# Substitutions in a minibinder against 2Fe-2S ferredoxin-5

Target, 2Fe-2S ferredoxin-5 from Aquificaceae: MPKVIVANINAEFEGIENETIMQILYRNGIEIDSACGGHGQCTSCKVLIISGSENLYPAEFEEKDTLEENGMDPETERLSCQAKLNGKGDVVIYLP

Starting binder, 94 residues: QSFLERLEEKEEEVAEIFQAAADKAEETGSKKEGMKKLVEELKKVDGLDDFDLDPDNIKEVMEELAEIAIFINKNDPKLAKAFDRFIEALWRAR

Structure prediction before any mutation:
């Protein structure tokens, strides 16, 4: 099963295809602030993707646009409310 | 003895190197310069010279950083603290 490995808190959580990183963290008791309510229009839910970005579906137009407008690189930073597991493997993240 | 275990044995030197690489990334605003500083300095530590990554190969460097992150956050809180600073500096840079 694909996992989200949160390196800076030494934790890992199982997920399934199409779950967002935020959903996985939230149901495991990890709160991520989201000023826009999880709509991908702000960057308060950002996470750093250390490894396994190929195991997330690519950022769609709105997320990519939000990231780039805020000086962020969609290859290394994603919005946890939008970034979905594609089921192919694990993702290693850092919570800022 | 694995690379990661040797890295832990050199804890104080490595912590200083993570800090210096973080400073370099912040000074320059460049992920590449931060990664380059990290690679250059770790190679100078006795017992860590097999850490020889091309800082232009971003994928390879990121994979190694992930391995380091997982290991030190589990095993070495002091190194984890210094590494966290480096990672944040790196991700703020271009």
């Amino acid at each position: 099963m694909p996992k989200v490995i949160v390196a800076n808190i030494n934790a890992e959580f199982e997920g399934i295809e199409n779950e967002t990183i935020m959903q996985i963290l939230y149901r495991n008791g990890i709160e991520i602030d989201s000023a826009c309510g999880g709509h991908g229009q702000c960057t308060s839910c950002k996470v750093l993707i250390i490894s396994g970005s190929e195991n997330l579906y690519p950022a769609e137009f709105e997320e990519k646009d939000t990231l780039e407008e805020n000086g962020m690189d969609p290859e290394t930073e994603r919005l946890s409310c939008q970034a979905k597991l594609n089921g192919k493997g694990d993702v290693v993240i850092y919570l800022p | 003895q694995s690379f990661l275990e040797r890295l832990e044995e050199k804890e104080e030197e490595v912590a200083e190197i993570f800090q210096a690489a973080a400073d370099k990334a912040e000074e320059t605003g460049s992920k590449k310069e931060g990664m380059k500083k990290l690679v250059e300095e770790l190679k100078k530590v006795d017992g860590l010279d097999d850490f020889d990554l091309d800082p232009d190969n971003i994928k390879e460097v990121m994979e190694e950083l992930a391995e380091i992150a997982i290991f030190i956050n589990k095993n070495d809180p002091k190194l984890a603290k210094a590494f966290d600073r480096f990672i944040e500096a790196l991700w703020r840079a271009r």

The target site centred on strand residues Ile5, Leu48, Ile49, Ile50, Val92 and Tyr94, bordered by polar residues including Asn8, Ser51, Asp73 and Thr76. The binder faced it with helices 3 and 4. All structures and effects described here were computed from models of the interface, not measured. Each mutant was compared with its parent sequence, the best design up to that point.

## Lys31 to Gly, Asp84 to His, Ile87 to Val

Together these substitutions weakened the modelled interaction. In binder helix 4, Asp84 had hydrogen-bonded to target Tyr94, and Ile87 had packed against the same residue; Lys31, in helix 2, had only grazed target Thr76. The mutant could not be placed reliably, possibly because it had lost support around Tyr94.

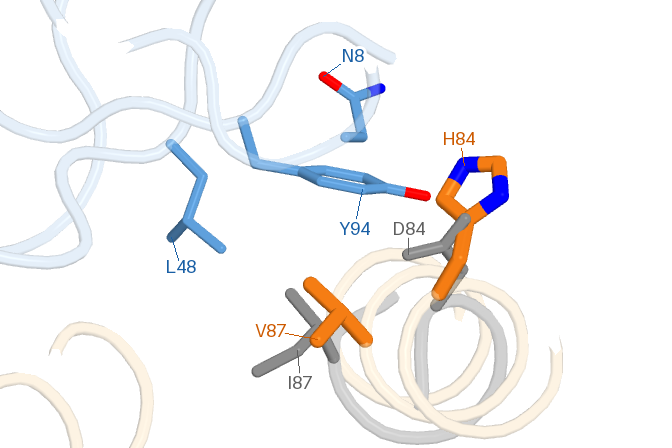
Asp84 to His and Ile87 to Val near target Asn8, Leu48 and Tyr94, with old side chains gray, new ones orange and target residues blue. Only one of the repeated predictions is pictured each time, with dashes for its possible hydrogen bonds; the text follows the consensus of the predictions, so the two can differ.

## Ile58 to Arg, Glu88 to Met, Arg94 to Gln

The modelled interaction became far stronger, and this mutant became the parent sequence. None of the old side chains had made steady target contact. Arg58 in helix 3 now formed a salt bridge with target Asp73, and Met88 in helix 4 lay against target Leu48 and Pro96, nonpolar neighbours that plausibly suited it better than glutamate. Binder Gln94 stayed free, while Trp91 gained contacts with target Ile50 and the Ile49 backbone. No single substitution could be credited.

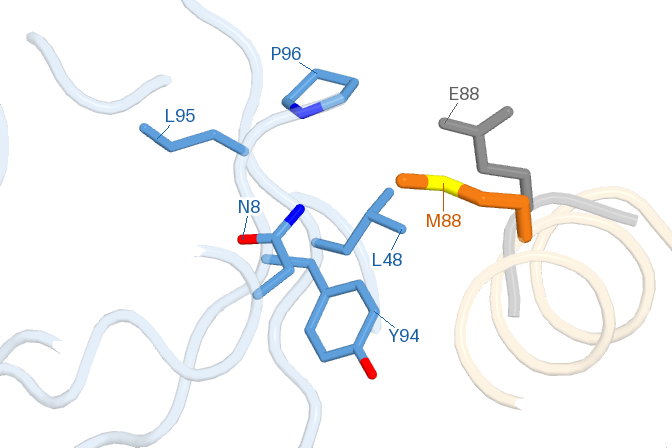
Glu88 to Met near target Leu48, Tyr94 and Pro96.

## Ala69 to Gly, Phe83 to Tyr, Asp84 to Thr

This mutant's predicted interaction was much weaker. Binder Ala69 and Asp84 had both contacted target Tyr94, with Phe83 just brushing it, and no dependable binding mode remained. Glycine removes a methyl group and threonine a carboxylate, and either loss may have mattered.

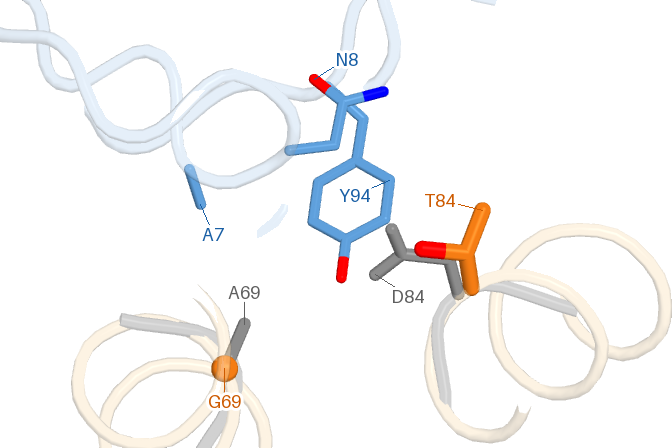
Asp84 to Thr and Ala69 to Gly, overlaid on the parent's pose near target Tyr94.

## Trp91 to Ser

Serine here greatly weakened the modelled interaction. Trp91, in helix 4, had covered target Leu48, Ile49, Ile50 and Thr76 and hydrogen-bonded to the Ile49 and Thr76 backbones. The small serine reached only Leu48, and binder Ala69 and Met88 also lost packing, apparently with nothing to compensate.

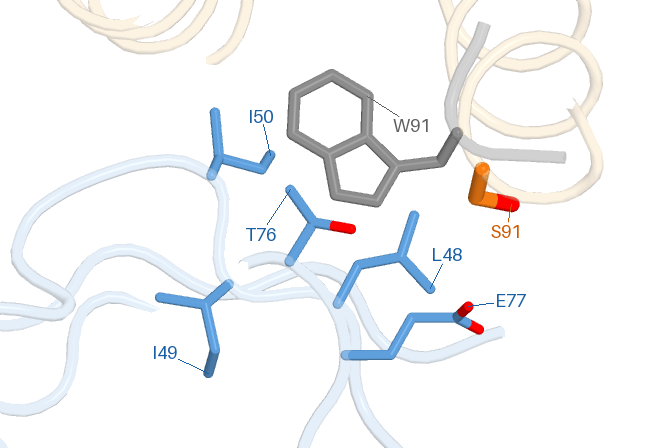
Trp91 to Ser near target Leu48, Ile49, Ile50 and Thr76.

## Arg58 to Leu, Ala69 to Ile, Met88 to Phe

A far weaker computed interaction followed. Leu58 touched target Thr76 but could not keep the salt bridge to Asp73. Ile69 reached target Ile50 as well as Tyr94, and Phe88 traded target Leu48 for Tyr94. The binder shifted, perhaps to fit the added bulk, gaining some contacts but losing those from Ala66 to target Val92 and from Trp91 to target Ile49.

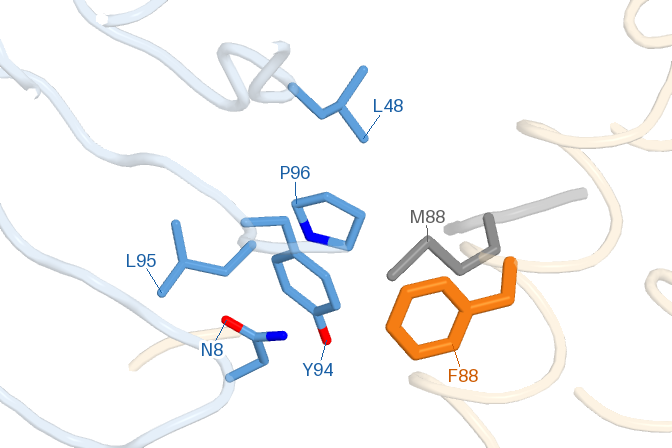
Met88 to Phe near target Leu48, Tyr94 and Pro96.

## Lys59 to Arg, Met62 to Trp, Ala66 to Met

These helix 3 substitutions left the modelled interaction much weaker. Ala66 had sat against target Val92, Met62 had skimmed the surface around target Ile50, and Lys59 had lacked a steady partner. The mutant found no convincing placement, which may reflect crowding by the larger side chains.

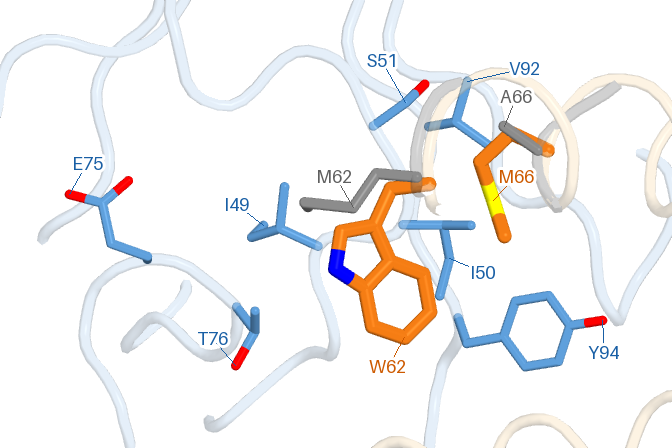
Ala66 to Met and Met62 to Trp, overlaid on the parent's pose near target Ile50 and Val92.

## Arg58 to Ile, Glu63 to Lys, Trp91 to Phe

The predicted interaction weakened. Ile58 gave up the salt bridge to target Asp73, and binder position 63 still had no partner. Phe91 packed against target Leu48, Ile50, Thr76 and Glu77 without tryptophan's hydrogen bonds, so lost polar contacts were a plausible cause.

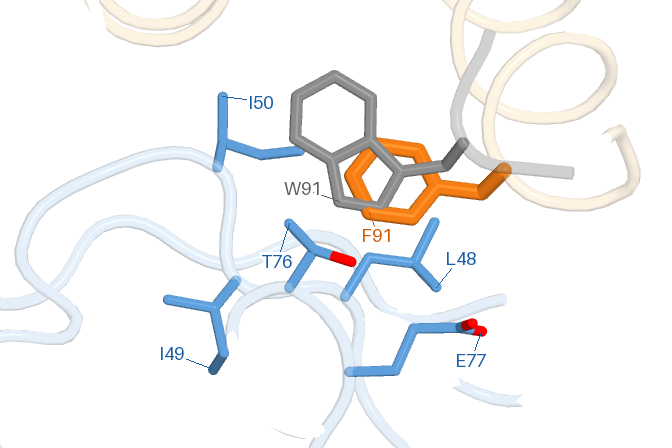
Trp91 to Phe near target Leu48, Ile50, Thr76 and Glu77.

## Met62 to Gly, Glu63 to Gln, Asp84 to Trp

In the model, the interaction weakened sharply. Of these binder residues, only Asp84 had made firm contact, with target Tyr94. Replacing its carboxylate with a bulky ring, or loosening helix 3 with glycine, could explain why the binder's position became uncertain.

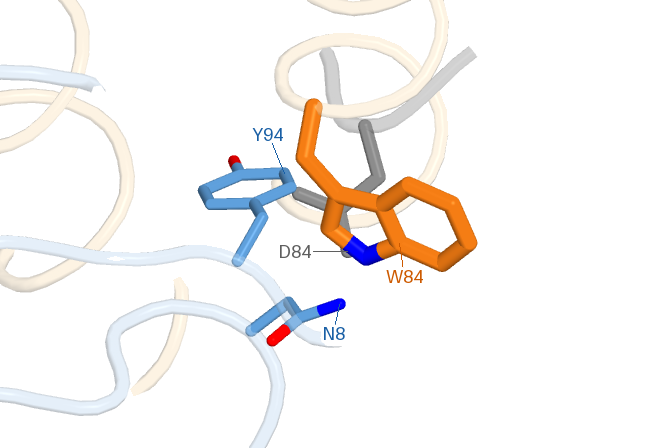
Asp84 to Trp, overlaid on the parent's pose near target Asn8 and Tyr94.

## Ile70 to Ala, Ile72 to Leu, Trp91 to Phe

This combination made the computed interaction far weaker. Binder Ile70 had covered target Ile5 and Val92, whereas Ile72 had made no steady contact. No reliable complex emerged; alanine may have left a hydrophobic gap while the contacts of binder Trp91 were also disturbed.

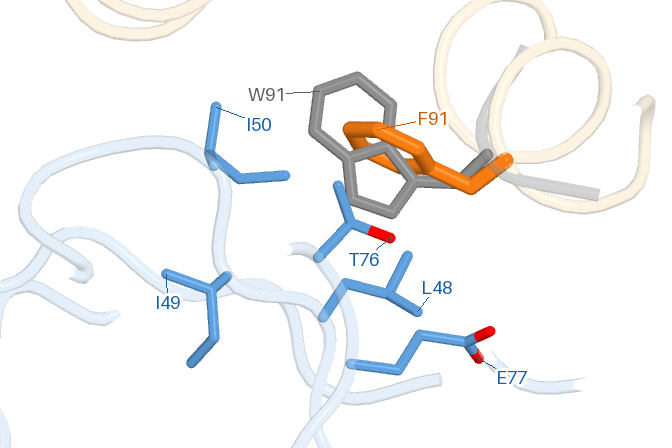
Trp91 to Phe, overlaid on the parent's pose near target Leu48, Ile50 and Thr76.

## Lys36 to Arg

With arginine here, the modelled interaction was weaker. Neither side chain at this helix 2 position steadily touched the target. Binder Trp91 lost target Ile49 and Ile50 and picked up Glu77, but the contacts did not reveal why.

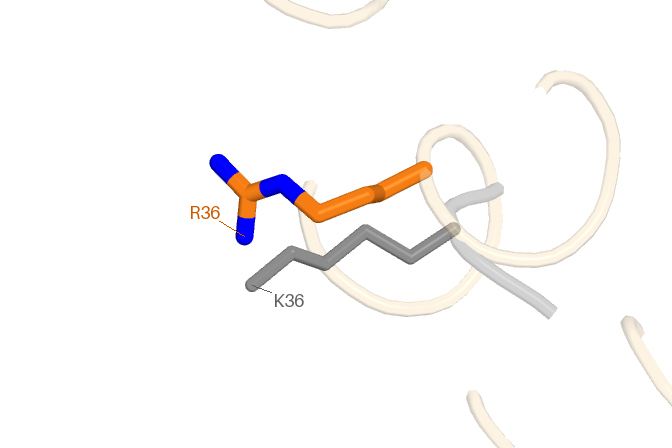
Lys36 to Arg, with no target residue close enough to draw.

## Ala22 to Phe, Glu63 to Asp, Trp91 to Ser

The modelled interaction grew stronger, and all three substitutions were carried forward. Asp63 hydrogen-bonded to target Ser51, which the longer glutamate had not done, and binder Met88 added packing against target Tyr94. Phe22, in helix 1, made no steady contact, and Ser91 again reached only target Leu48. Since Ser91 alone had been costly, one or both of its companions presumably compensated.

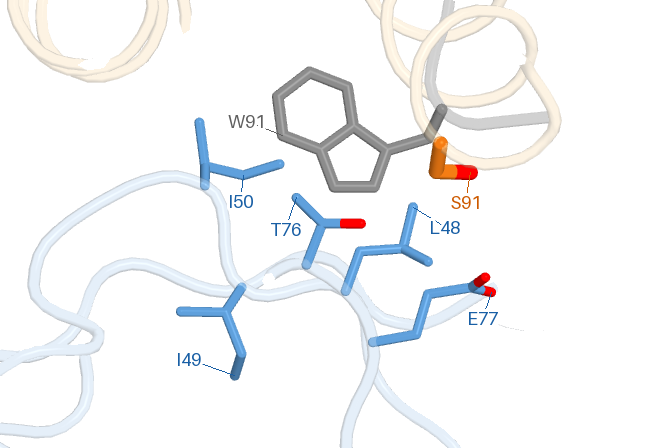
Trp91 to Ser near target Leu48, Ile50 and Thr76.

## Ser91 to Phe

Phenylalanine strengthened the predicted interaction and entered the parent sequence. Where serine had touched only target Leu48, the ring also covered Ile50, Thr76 and Glu77, probably burying more nonpolar surface.

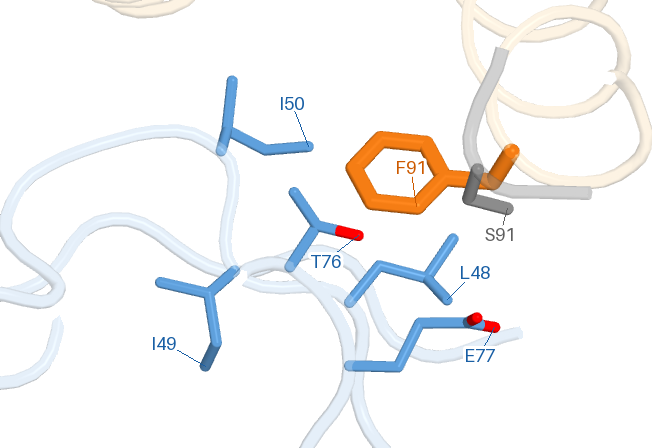
Ser91 to Phe near target Leu48, Ile50, Thr76 and Glu77.

## Asp84 to Tyr

This substitution alone made the modelled interaction far weaker. Aspartate had both packed against and hydrogen-bonded to target Tyr94, and with tyrosine the binder had no trustworthy placement. A short hydrogen-bond acceptor seemed to fit here much better than a large ring.

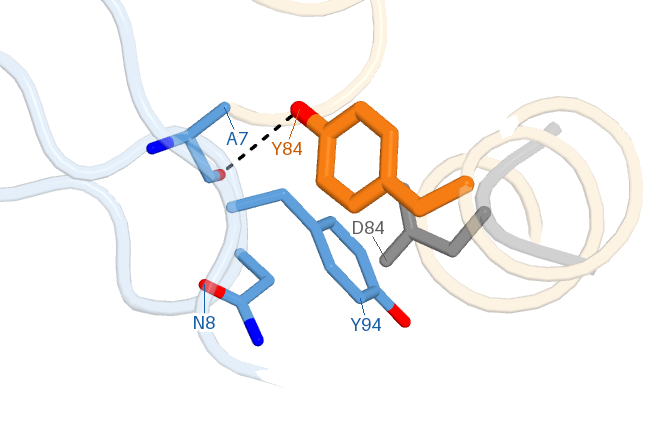
Asp84 to Tyr near target Ala7, Asn8 and Tyr94.

## Asn73 to Ile

The computed interaction was much weaker with isoleucine. Both side chains lay against the target loop at Ala7 and Asn8. Binder Ala69 lost target Tyr94, although Arg58 recovered its salt bridge to target Asp73, which had lapsed in the parent. A branched, nonpolar residue in helix 3 may have fitted this polar edge poorly.

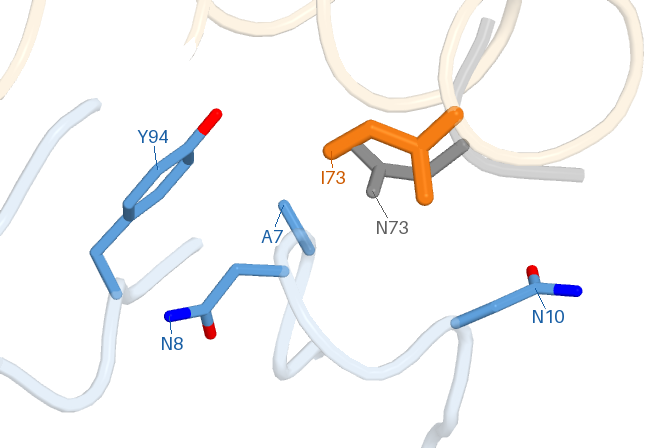
Asn73 to Ile near target Ala7, Asn8 and Tyr94.

## Glu8 to Leu, Leu38 to Ile, Phe91 to Leu

A stronger modelled interaction made this mutant the parent sequence. Leu91 packed against target Leu48, Ile49, Ile50 and Thr76, and its backbone hydrogen-bonded to Thr76. Binder Lys31 gained a salt bridge to target Asp73 and a hydrogen bond to Thr76, while Met88 lost target Pro96. The smaller leucine may have allowed a closer fit, though binder Leu8 and Ile38, off the interface in helices 1 and 2, could have helped indirectly.

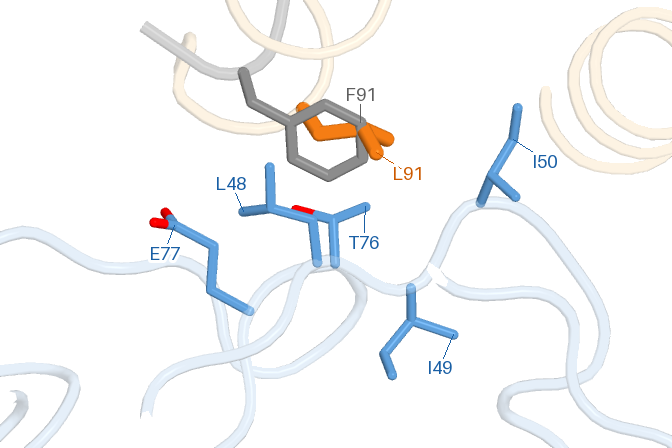
Phe91 to Leu near target Leu48, Ile49, Ile50 and Thr76.

## Asp84 to Thr, Leu91 to Val, Arg92 to Lys

These helix 4 substitutions greatly weakened the predicted interaction. The binder sat differently: Thr84 lacked the hydrogen bond to target Tyr94, Val91 moved to target Asn8, Ile9 and Asn10, and Lys92 left target Leu48 to graze Asn10. Two anchors had probably been disrupted at once.

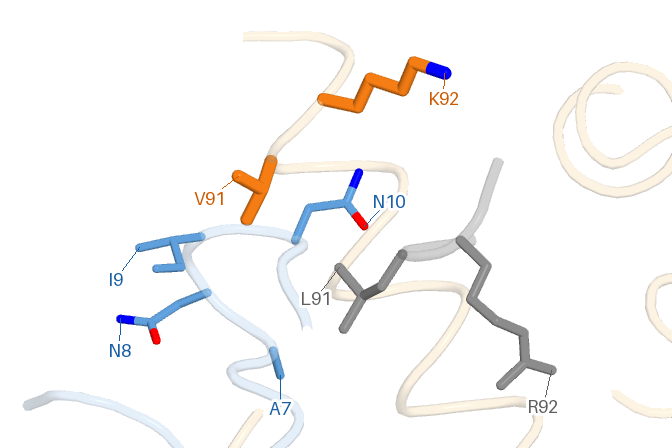
Leu91 to Val and Arg92 to Lys near target Asn8, Ile9 and Asn10, with the parent overlaid on the new pose.

## Asn73 to His

Histidine gave a weaker modelled interaction. Like asparagine, it rested against target Ala7 and Asn8, so the contacts did not explain the loss. Its polarity may be why it cost less than isoleucine had.

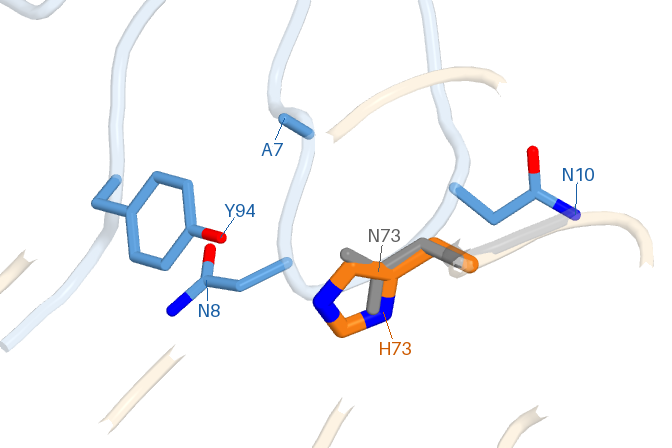
Asn73 to His near target Ala7, Asn8 and Asn10.

## Leu65 to Lys, Ile87 to Val, Leu91 to Ala

The computed interaction became far weaker. Binder Ile87 had bridged target Ile50 and Tyr94, Leu91 had covered the patch around target Leu48, and Leu65 had brushed target Ile50. Trimming two hydrophobic side chains and adding a charge nearby probably explained why no reliable complex was predicted.

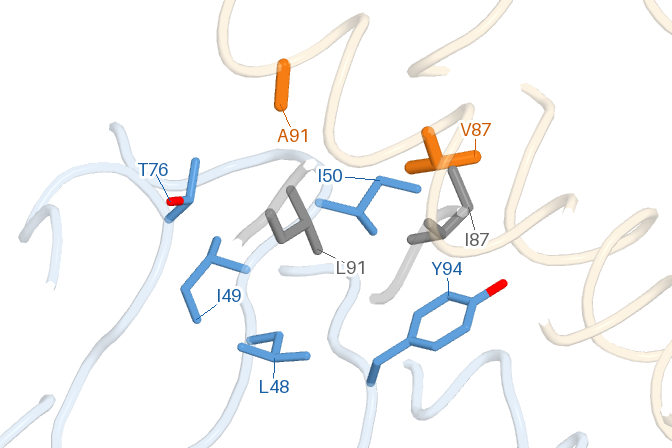
Leu91 to Ala and Ile87 to Val, overlaid on the parent's pose near target Leu48, Ile50 and Tyr94.

## The final design and what the target favored

The best design carried Glu8 to Leu, Ala22 to Phe, Leu38 to Ile, Ile58 to Arg, Glu63 to Asp, Glu88 to Met, Trp91 to Leu and Arg94 to Gln. Its interface was predicted with confidence, and its modelled interaction was far stronger than the starting binder's.

Final binder: QSFLERLLEKEEEVAEIFQAAFDKAEETGSKKEGMKKIVEELKKVDGLDDFDLDPDNRKEVMDELAEIAIFINKNDPKLAKAFDRFIMALLRAQ

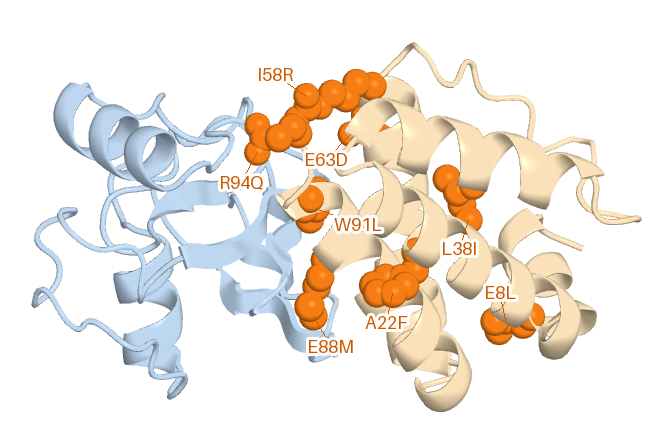
The final complex, with the target pale blue, the binder pale orange and side chains that differ from the start as orange spheres.

The predictions favored hydrophobic cover over the target's strands: binder Ile70 on target Ile5 and Val92, and binder Ile87, Met88 and Leu91 across target Leu48, Ile50 and Tyr94. At binder position 91, single substitutions favored a sizeable hydrophobic residue over serine. Small polar side chains were preferred at binder Asp84, bonded to target Tyr94, and Asn73, beside target Ala7 and Asn8; every mutant replacing either fared worse.

Around the rim, the favored design paired binder Lys31 and Arg58 with target Asp73, Lys59 with target Glu54, and Asp63 with target Ser51. The predictions also argued against enlarging binder Ala66 or Ala69, shortening Ile70 or Ile87, and removing the charge of Arg58, although those changes were only tested alongside others.